Side-chain replacements in a minibinder against a BrnT family toxin

The target was a BrnT family toxin from Methylobacterium, with this sequence: MKIGFDKPKRQRNREKHGFDFADFKRCFDRDTALVPPARPGRTRRTRDLLIGLWNGDVVALAVVSPLGSEALSLVGLRRADEQEREAYDRHVET

The starting point was this 83-residue minibinder: MKKIKYTKEEIVEEYFDLLHMVKPGPSDELYERLKKMSNEELKKEMKEEIKKLKKSKSFLGQEFVIELMEDNLEEFIADLEAQ

Co-folded model of the target and the binder:
């Protein structure tokens, strides 16, 4: 899996949220991540949400652009809020 | 030295992609209308839609997507004003 991102977005995200896009491949557990269902009425999916563990510890929320089956581009990355964390916990319990 | 990071078409495309995550059914007609707006109309449209989205019920992760749209808006406005 190749991980891409825009350098200015990486910098803003690190300053604002404390998460570095460059760490995503190493730190974010894609294998157990929750991919919430698409909203009703969407005809195309150019962006997706991923909710998953970061370093096996905190739950993170990522906004990504899939680039085929073997790559993605990061748009945003932050610590999950309570609602998102609860959704993740339910996901891994099933 | 001074570079505009995004063209108007790129701004519309980035805006529309994130809008698709938080709003049901944005259409190709909306996309074409956004491209035809003046820079002032486009800035106003993006500001007003983001304000409206912040008032809607939150879906899982929606608040973060809207925050990303707001962050982009600052850069988009600067680029549009430089053109």
């Amino acid at each position: 899996m190749k991980i891409g991102f825009d350098k200015p977005k990486r910098q803003r995200n690190r300053e604002k949220h404390g998460f570095d896009f460059a760490d995503f491949k190493r730190c974010f557990d894609r294998d157990t991540a929750l991919v919430p269902p698409a909203r009703p009425g969407r005809t195309r999916r150019t962006r997706d949400l991923l909710i998953g563990l970061w370093n096996g510890d905190v739950v993170a929320l990522a906004v990504v652009s899939p680039l085929g089956s073997e790559a993605l581009s990061l748009v945003g990355l932050r610590r999950a809020d309570e609602q998102e964390r609860e959704a993740y916990d339910r996901h891994v319990e099933t | 030295m001074k570079k505009i990071k995004y063209t108007k078409e790129e701004i519309v495309e980035e805006y529309f992609d994130l809008l698709h995550m938080v709003k049901p059914g944005p259409s190709d007609e909306l996309y074409e209308r956004l491209k035809k707006m003046s820079n002032e109309e486009l800035k106003k449209e993006m500001k007003e839609e983001i304000k409206k989205l912040k008032k809607s019920k939150s879906f899982l992760g929606q608040e973060f997507v809207i925050e990303l749209m707001e962050d982009n808006l600052e850069e988009f406005i600067a680029d549009l004003e430089a053109q």

The site centred on the target's strands, where Leu49, Ile51, Leu61, Val63 and Val75 formed a nonpolar surface, bordered by basic residues such as Lys9, Arg12, Lys16 and Arg47. The binder covered that surface with Met21 from its first helix, Leu60 from a loop, and Phe64 and Leu68 from its fourth helix, while its acidic side chains paired with the basic border.

Nothing was measured in a laboratory: every structure and every outcome came from computational prediction. Each design was built on, and compared with, the best one so far, which we will call the reference.

The first design was L60N+L68F, and in its presence predicted binding appeared greatly diminished. Binder Leu60 had rested against target Pro36, Ile51, Gln83, Glu84 and Ala87, and binder Leu68 against target Val63, Val75 and Gly76. One nonpolar side chain became polar and the other grew bulkier. Either could have done harm, but the new complex could not be placed reliably.

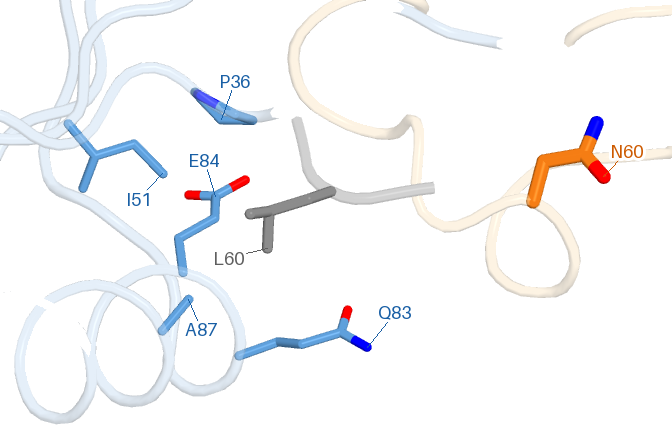
L60N, laid onto the earlier pose by target Pro36, Ile51 and Ala87, with the old side chain gray, the new one orange and target residues blue. Each close-up shows one of several predicted models, with close polar atoms joined by dashes; some don't hold up in repeat predictions, and the text doesn't count them.

For D17E+F64D, the computed binding outlook was strongly negative. Binder Phe64 had lain among target His17, Leu61, Val63 and Gly76 through Arg78, while binder Asp17 had bonded to target Thr46 and Arg47. No dependable arrangement emerged afterwards. Burying a carboxylate where an aromatic ring once sat is usually costly, although the longer acid at position 17 may have contributed.

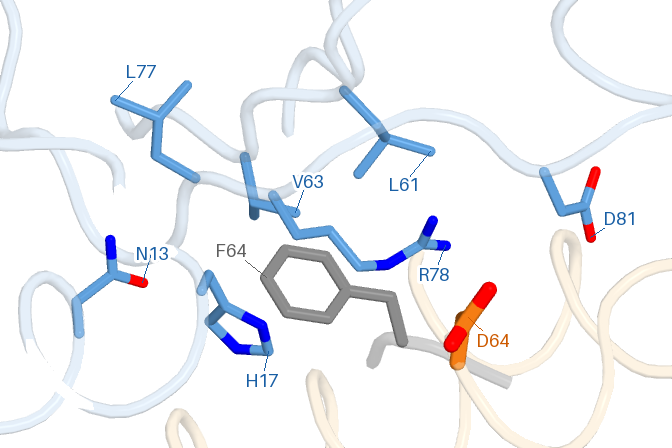
F64D, with target His17, Leu61, Val63 and Arg78.

With F64W+N72A, the modelled binder appeared to hold the target much less tightly. Binder Trp64 kept the strand contacts but lost target His17, and binder Ala72 gave up a marginal contact with target Lys9. Binder Leu18, Met21 and Leu60 also lost some packing, which suggested that the larger ring might have shifted how the binder sat.

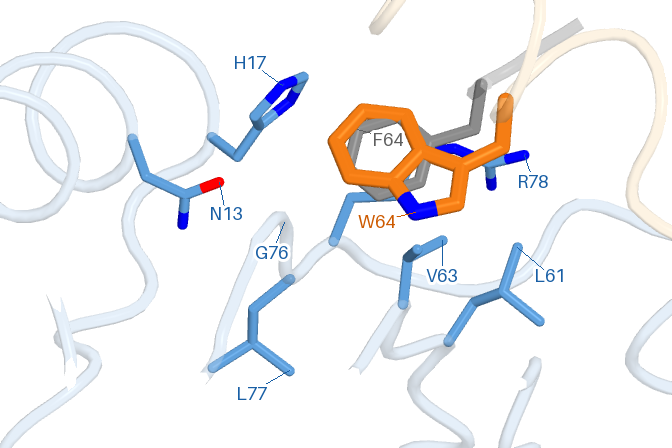
F64W, with target His17, Leu61, Val63 and Gly76 through Arg78.

Q62M+F64W, compared with the reference, was predicted to reduce affinity sharply. Binder Gln62 had had no lasting partner on the target, and the new pose was too uncertain to read. Tryptophan at binder position 64 had now fared badly with two different companions, so being aromatic was probably not enough there.

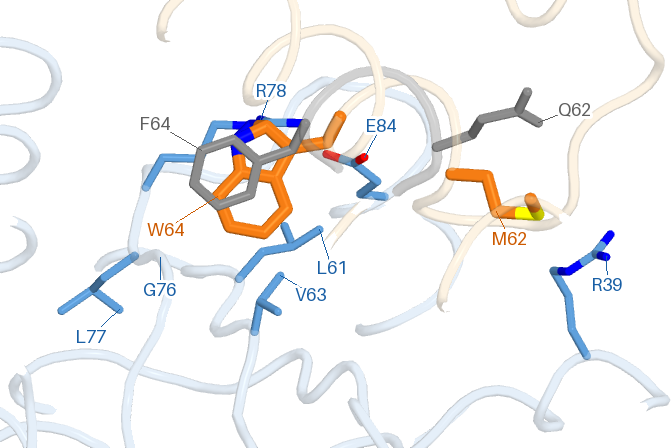
Q62M+F64W, with target Arg39, Leu61, Val63, Arg78 and Glu84.

In the presence of E67H+E75Y, predicted binding appeared essentially unaffected. Binder His67 lost the glutamate's salt bridge to target Lys16 but still hydrogen-bonded to target His17. Binder Tyr75 lay against target Arg12, whose salt bridge passed to binder Asp71. This edge seemed able to trade one interaction for another, and the reference was left unchanged.

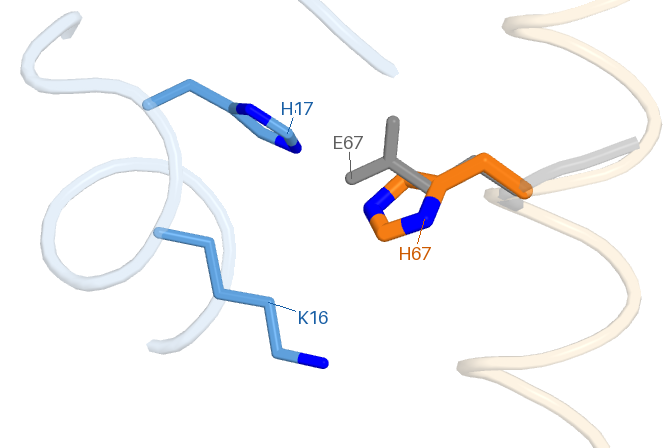
E67H, with target Lys16 and His17.

The binding outlook for K5I+E14Y was predicted to be negative. Binder Glu14, on the first helix, had formed salt bridges with target Lys9 and Arg47, whereas the tyrosine only leaned on that lysine. Binder Ile5 lost a faint contact with target Pro8. The missing charge was the likelier cause, even though binder Glu75 picked up a bridge to target Lys9.

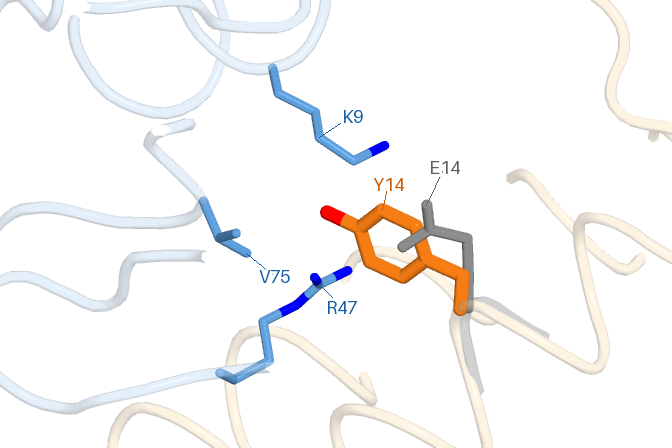
E14Y, with target Lys9, Arg47 and Val75.

With G61H+F64I, the binder was expected to bind less tightly. In the binder's loop, His61 reached target Leu49 and hydrogen-bonded to target Glu84, both of which the glycine had only grazed. Binder Ile64, however, no longer met target His17, Gly76 or Leu77, and binder Leu60 left target Ile51. A shorter, branched side chain presumably could not cover what the flat ring had.

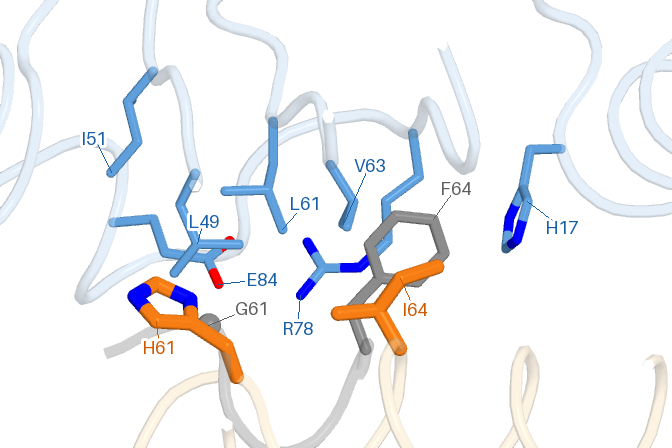
G61H+F64I, with target His17, Leu49, Leu61, Val63 and Glu84.

G61Y+E67W was predicted to leave affinity far below that of the reference. Binder Tyr61 settled on target Leu49. Binder Trp67 spread over target Asn13, Lys16 and His17, without the glutamate's salt bridge or hydrogen bond. Binder Leu60 again parted from target Ile51, so crowding in the loop and the lost polar bonds were both plausible causes.

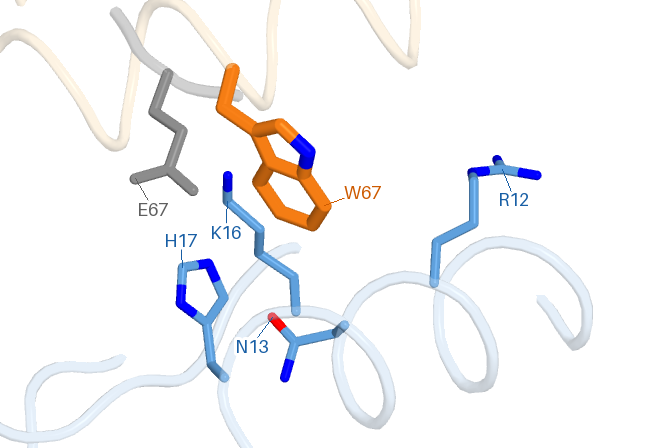
E67W, with target Arg12, Asn13, Lys16 and His17.

In the presence of F59P+L60A, computed binding appeared diminished. Binder Pro59 gave up the phenylalanine's contact with target Arg39. Binder Ala60 fell short of target Pro36, Ile51 and Ala87, and only brushed Gln83 and Glu84. The loop had shed much of its packing, and a new salt bridge from binder Asp28 to target Arg42 apparently did not compensate.

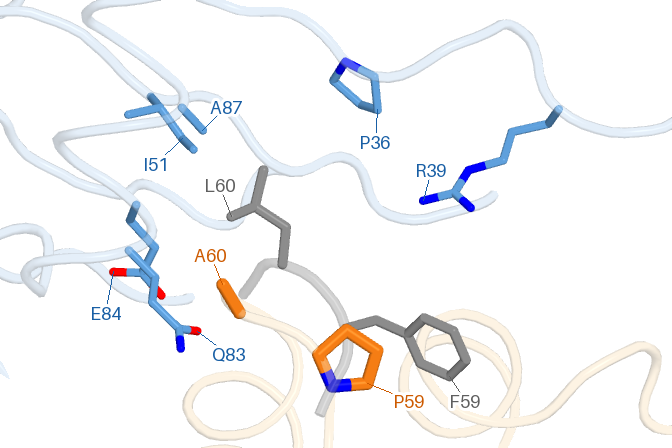
F59P+L60A, with target Pro36, Arg39, Ile51, Gln83 and Glu84.

For E14V+L60E, the predicted binding outlook was very unfavorable. There was no trustworthy pose, so only the old contacts could guide us. Valine removed the binder charge that had paired with target Lys9 and Arg47, while glutamate would have put an acid beside target Ile51 and Glu84, risking both buried charge and repulsion.

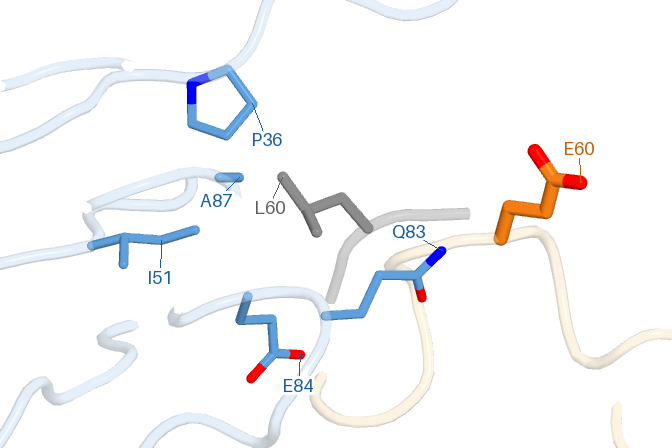
L60E, laid onto the earlier pose by target Pro36, Ile51, Glu84 and Ala87.

With H20K+G61F, the modelled binder appeared to bind far less tightly. Binder Lys20, like the histidine, only skimmed the target loop around Thr43. Binder Phe61 gained target Leu49, Ile51, Leu61 and Glu84, but binder Met21 lost that same Leu49, and binder Leu60 lost Ile51. The ring seemed to displace its neighbors. Every larger residue tried in place of binder Gly61 had coincided with Leu60 losing this contact, though none was tested alone.

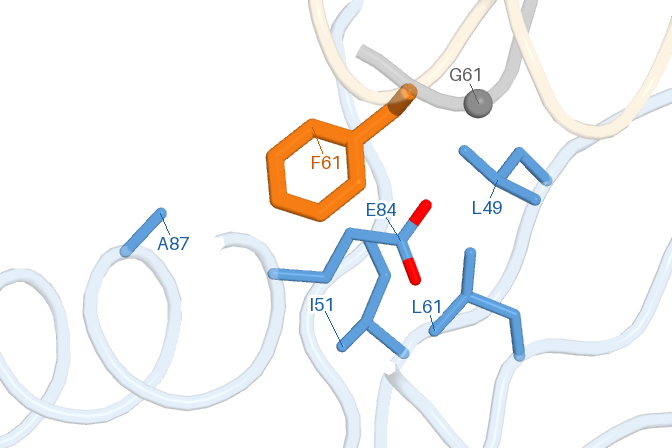
G61F, with target Leu49, Ile51, Leu61 and Glu84.

D17A+H20Q, compared with the reference, was predicted to enhance affinity. On the binder's first helix, Gln20 lay along target Arg42, Arg44 and Thr46 and hydrogen-bonded to the backbone of target Thr43, Arg44 and Arg45. A flexible amide can both donate and accept hydrogen bonds, which suits an exposed loop. Binder Ala17 surrendered a salt bridge to target Arg47 but sat against it and Thr46, with a backbone hydrogen bond to the threonine. The smaller residue may have let the loop approach, although the two effects could not be separated. This design became the reference.

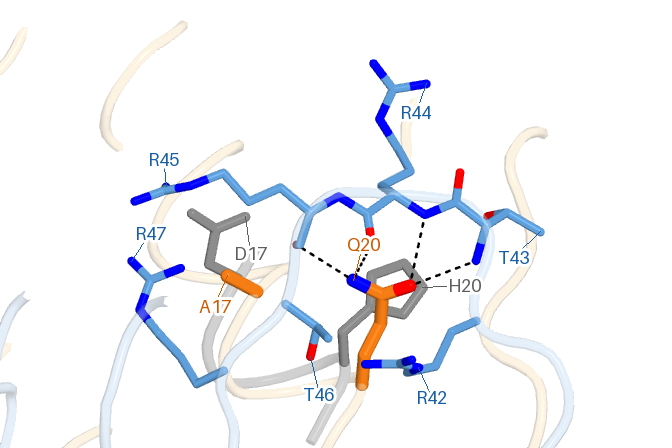
D17A+H20Q, with the target loop from Arg42 to Arg47.

With P24E+S27N present on that background, predicted binding appeared little changed. In a binder loop, Glu24 formed a salt bridge to target Arg39, which the proline had scarcely reached, and Asn27 just grazed target Gly41. Meanwhile binder Asp28 lost its bridge to target Arg44. Gain and loss may have cancelled, and the pair was not kept.

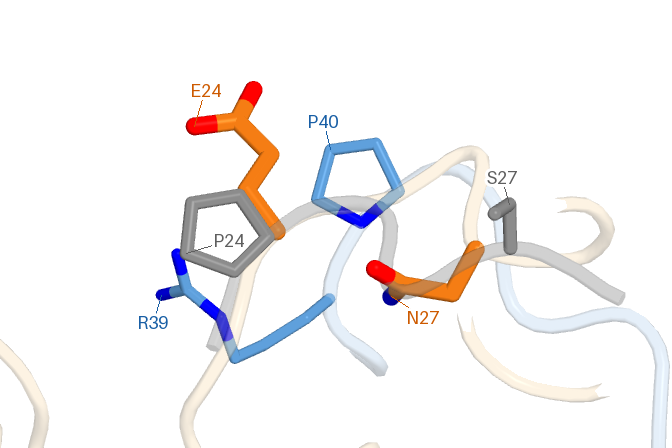
P24E+S27N, with target Arg39 and Pro40.

The computed binding outlook for Q20K+K23M was negative. Binder Lys20 made none of the glutamine's hydrogen bonds to the target backbone, and binder Ala17 lost its bond to target Thr46. Binder position 23 stayed peripheral. Lysine's side chain cannot accept a hydrogen bond and brings positive charge to an arginine-rich loop, making it the more probable cause.

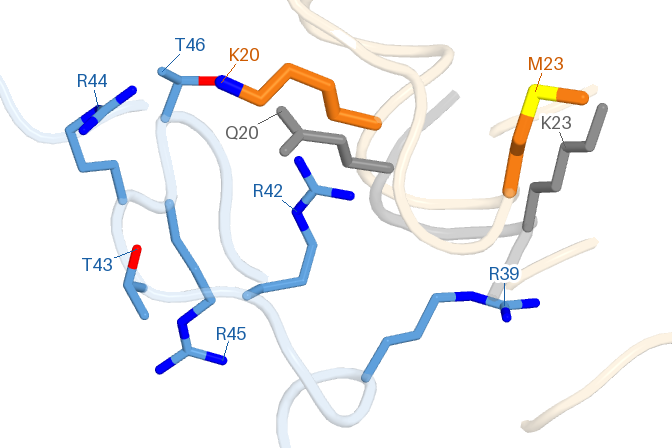
Q20K+K23M, with target Arg39 and Arg42 through Thr46.

With E13Y+P24I, the binder was predicted to bind about as tightly as before. Binder Tyr13 rested on target Arg45, which the glutamate had hardly met, while binder Ile24 stayed at the fringe near target Pro40. Binder Ala17 and Leu68 lost some packing, perhaps offsetting the gain, and the reference stood.

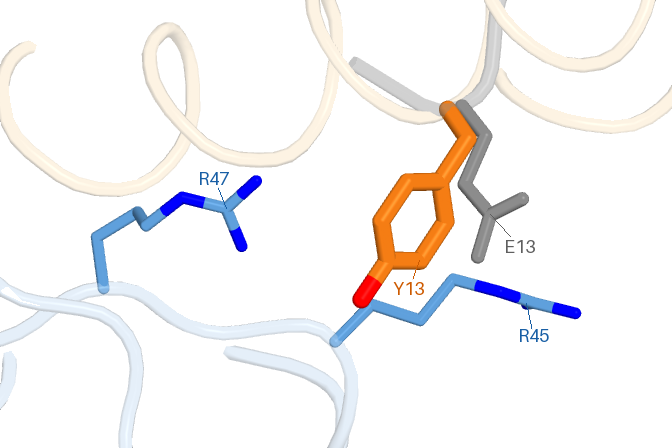
E13Y, with target Arg45 and Arg47.

Y15W+E81L was predicted to raise affinity over the reference. Neither binder position, in the first and fourth helices respectively, made a persistent target contact before or after. Elsewhere, binder Tyr6 gained a hydrogen bond and packing with target Asp6, while binder Lys5 and Glu14 lost salt bridges and binder Leu18 lost packing. The contacts did not explain the result. Both replacements were carried into the new reference.

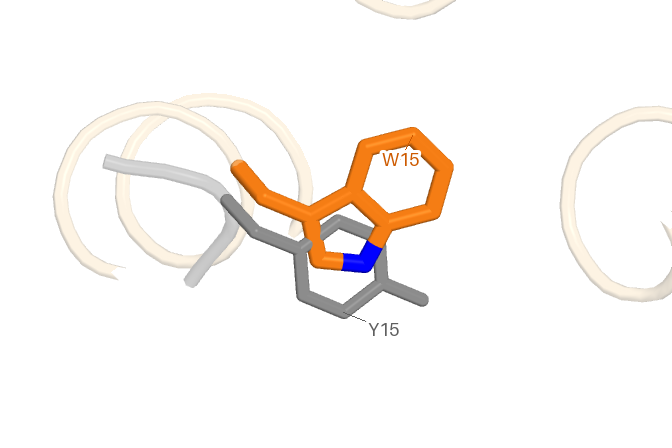
Y15W, with no target residue near enough to be drawn.

In the presence of Y6D+L68W, modelled binding appeared severely diminished. The binder's new aspartate lost the tyrosine's hold on target Asp6, which it might also have repelled. Binder Trp68 lay on target Val75 instead of Val63 and Gly76, and binder Phe64 lost target His17. The indole may have been too large for the leucine's place, but either replacement could have contributed.

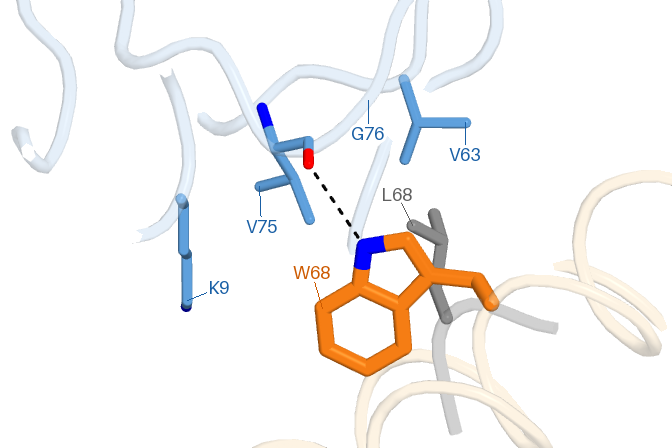
L68W, with target Lys9, Val63, Val75 and Gly76.

The best design overall was therefore Y15W+D17A+H20Q+E81L. It had a confidently modelled interface and was predicted to bind far better than the start. Its sequence was: MKKIKYTKEEIVEEWFALLQMVKPGPSDELYERLKKMSNEELKKEMKEEIKKLKKSKSFLGQEFVIELMEDNLEEFIADLLAQ

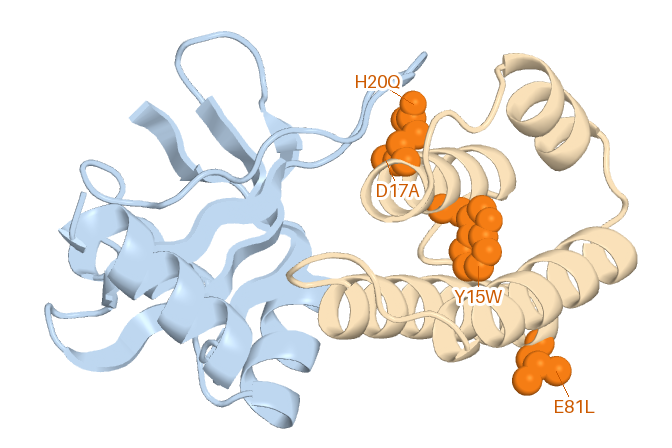
The final complex, with the target pale blue, the binder pale orange and the side chains of Y15W+D17A+H20Q+E81L as orange spheres.

So what did this target want from a binder? Since replacements came in pairs, preferences at single positions remained inferences. Over the target's nonpolar centre, the predictions favored closely fitting hydrophobic side chains: binder Leu60, Phe64 and Leu68, alongside Met21, which was never varied. They favored keeping glycine at binder position 61. Against the target loop from Arg42 to Arg47, they favored a small residue at binder position 17 together with a neutral amide at 20. An acid at binder position 14 seemed worth keeping, whereas 67 and 75 tolerated histidine and tyrosine together. Binder Trp15 with Leu81 was also favored, for reasons that stayed unclear.

The designs that the predictions disfavored had polar or shortened residues at binder position 60, aspartate, isoleucine or tryptophan at 64, bulky rings at 61 or 68, or lysine at 20. On the whole, the predictions favored leaving the nonpolar centre as it was and adding hydrogen bonds to the backbone of the target loop beside it.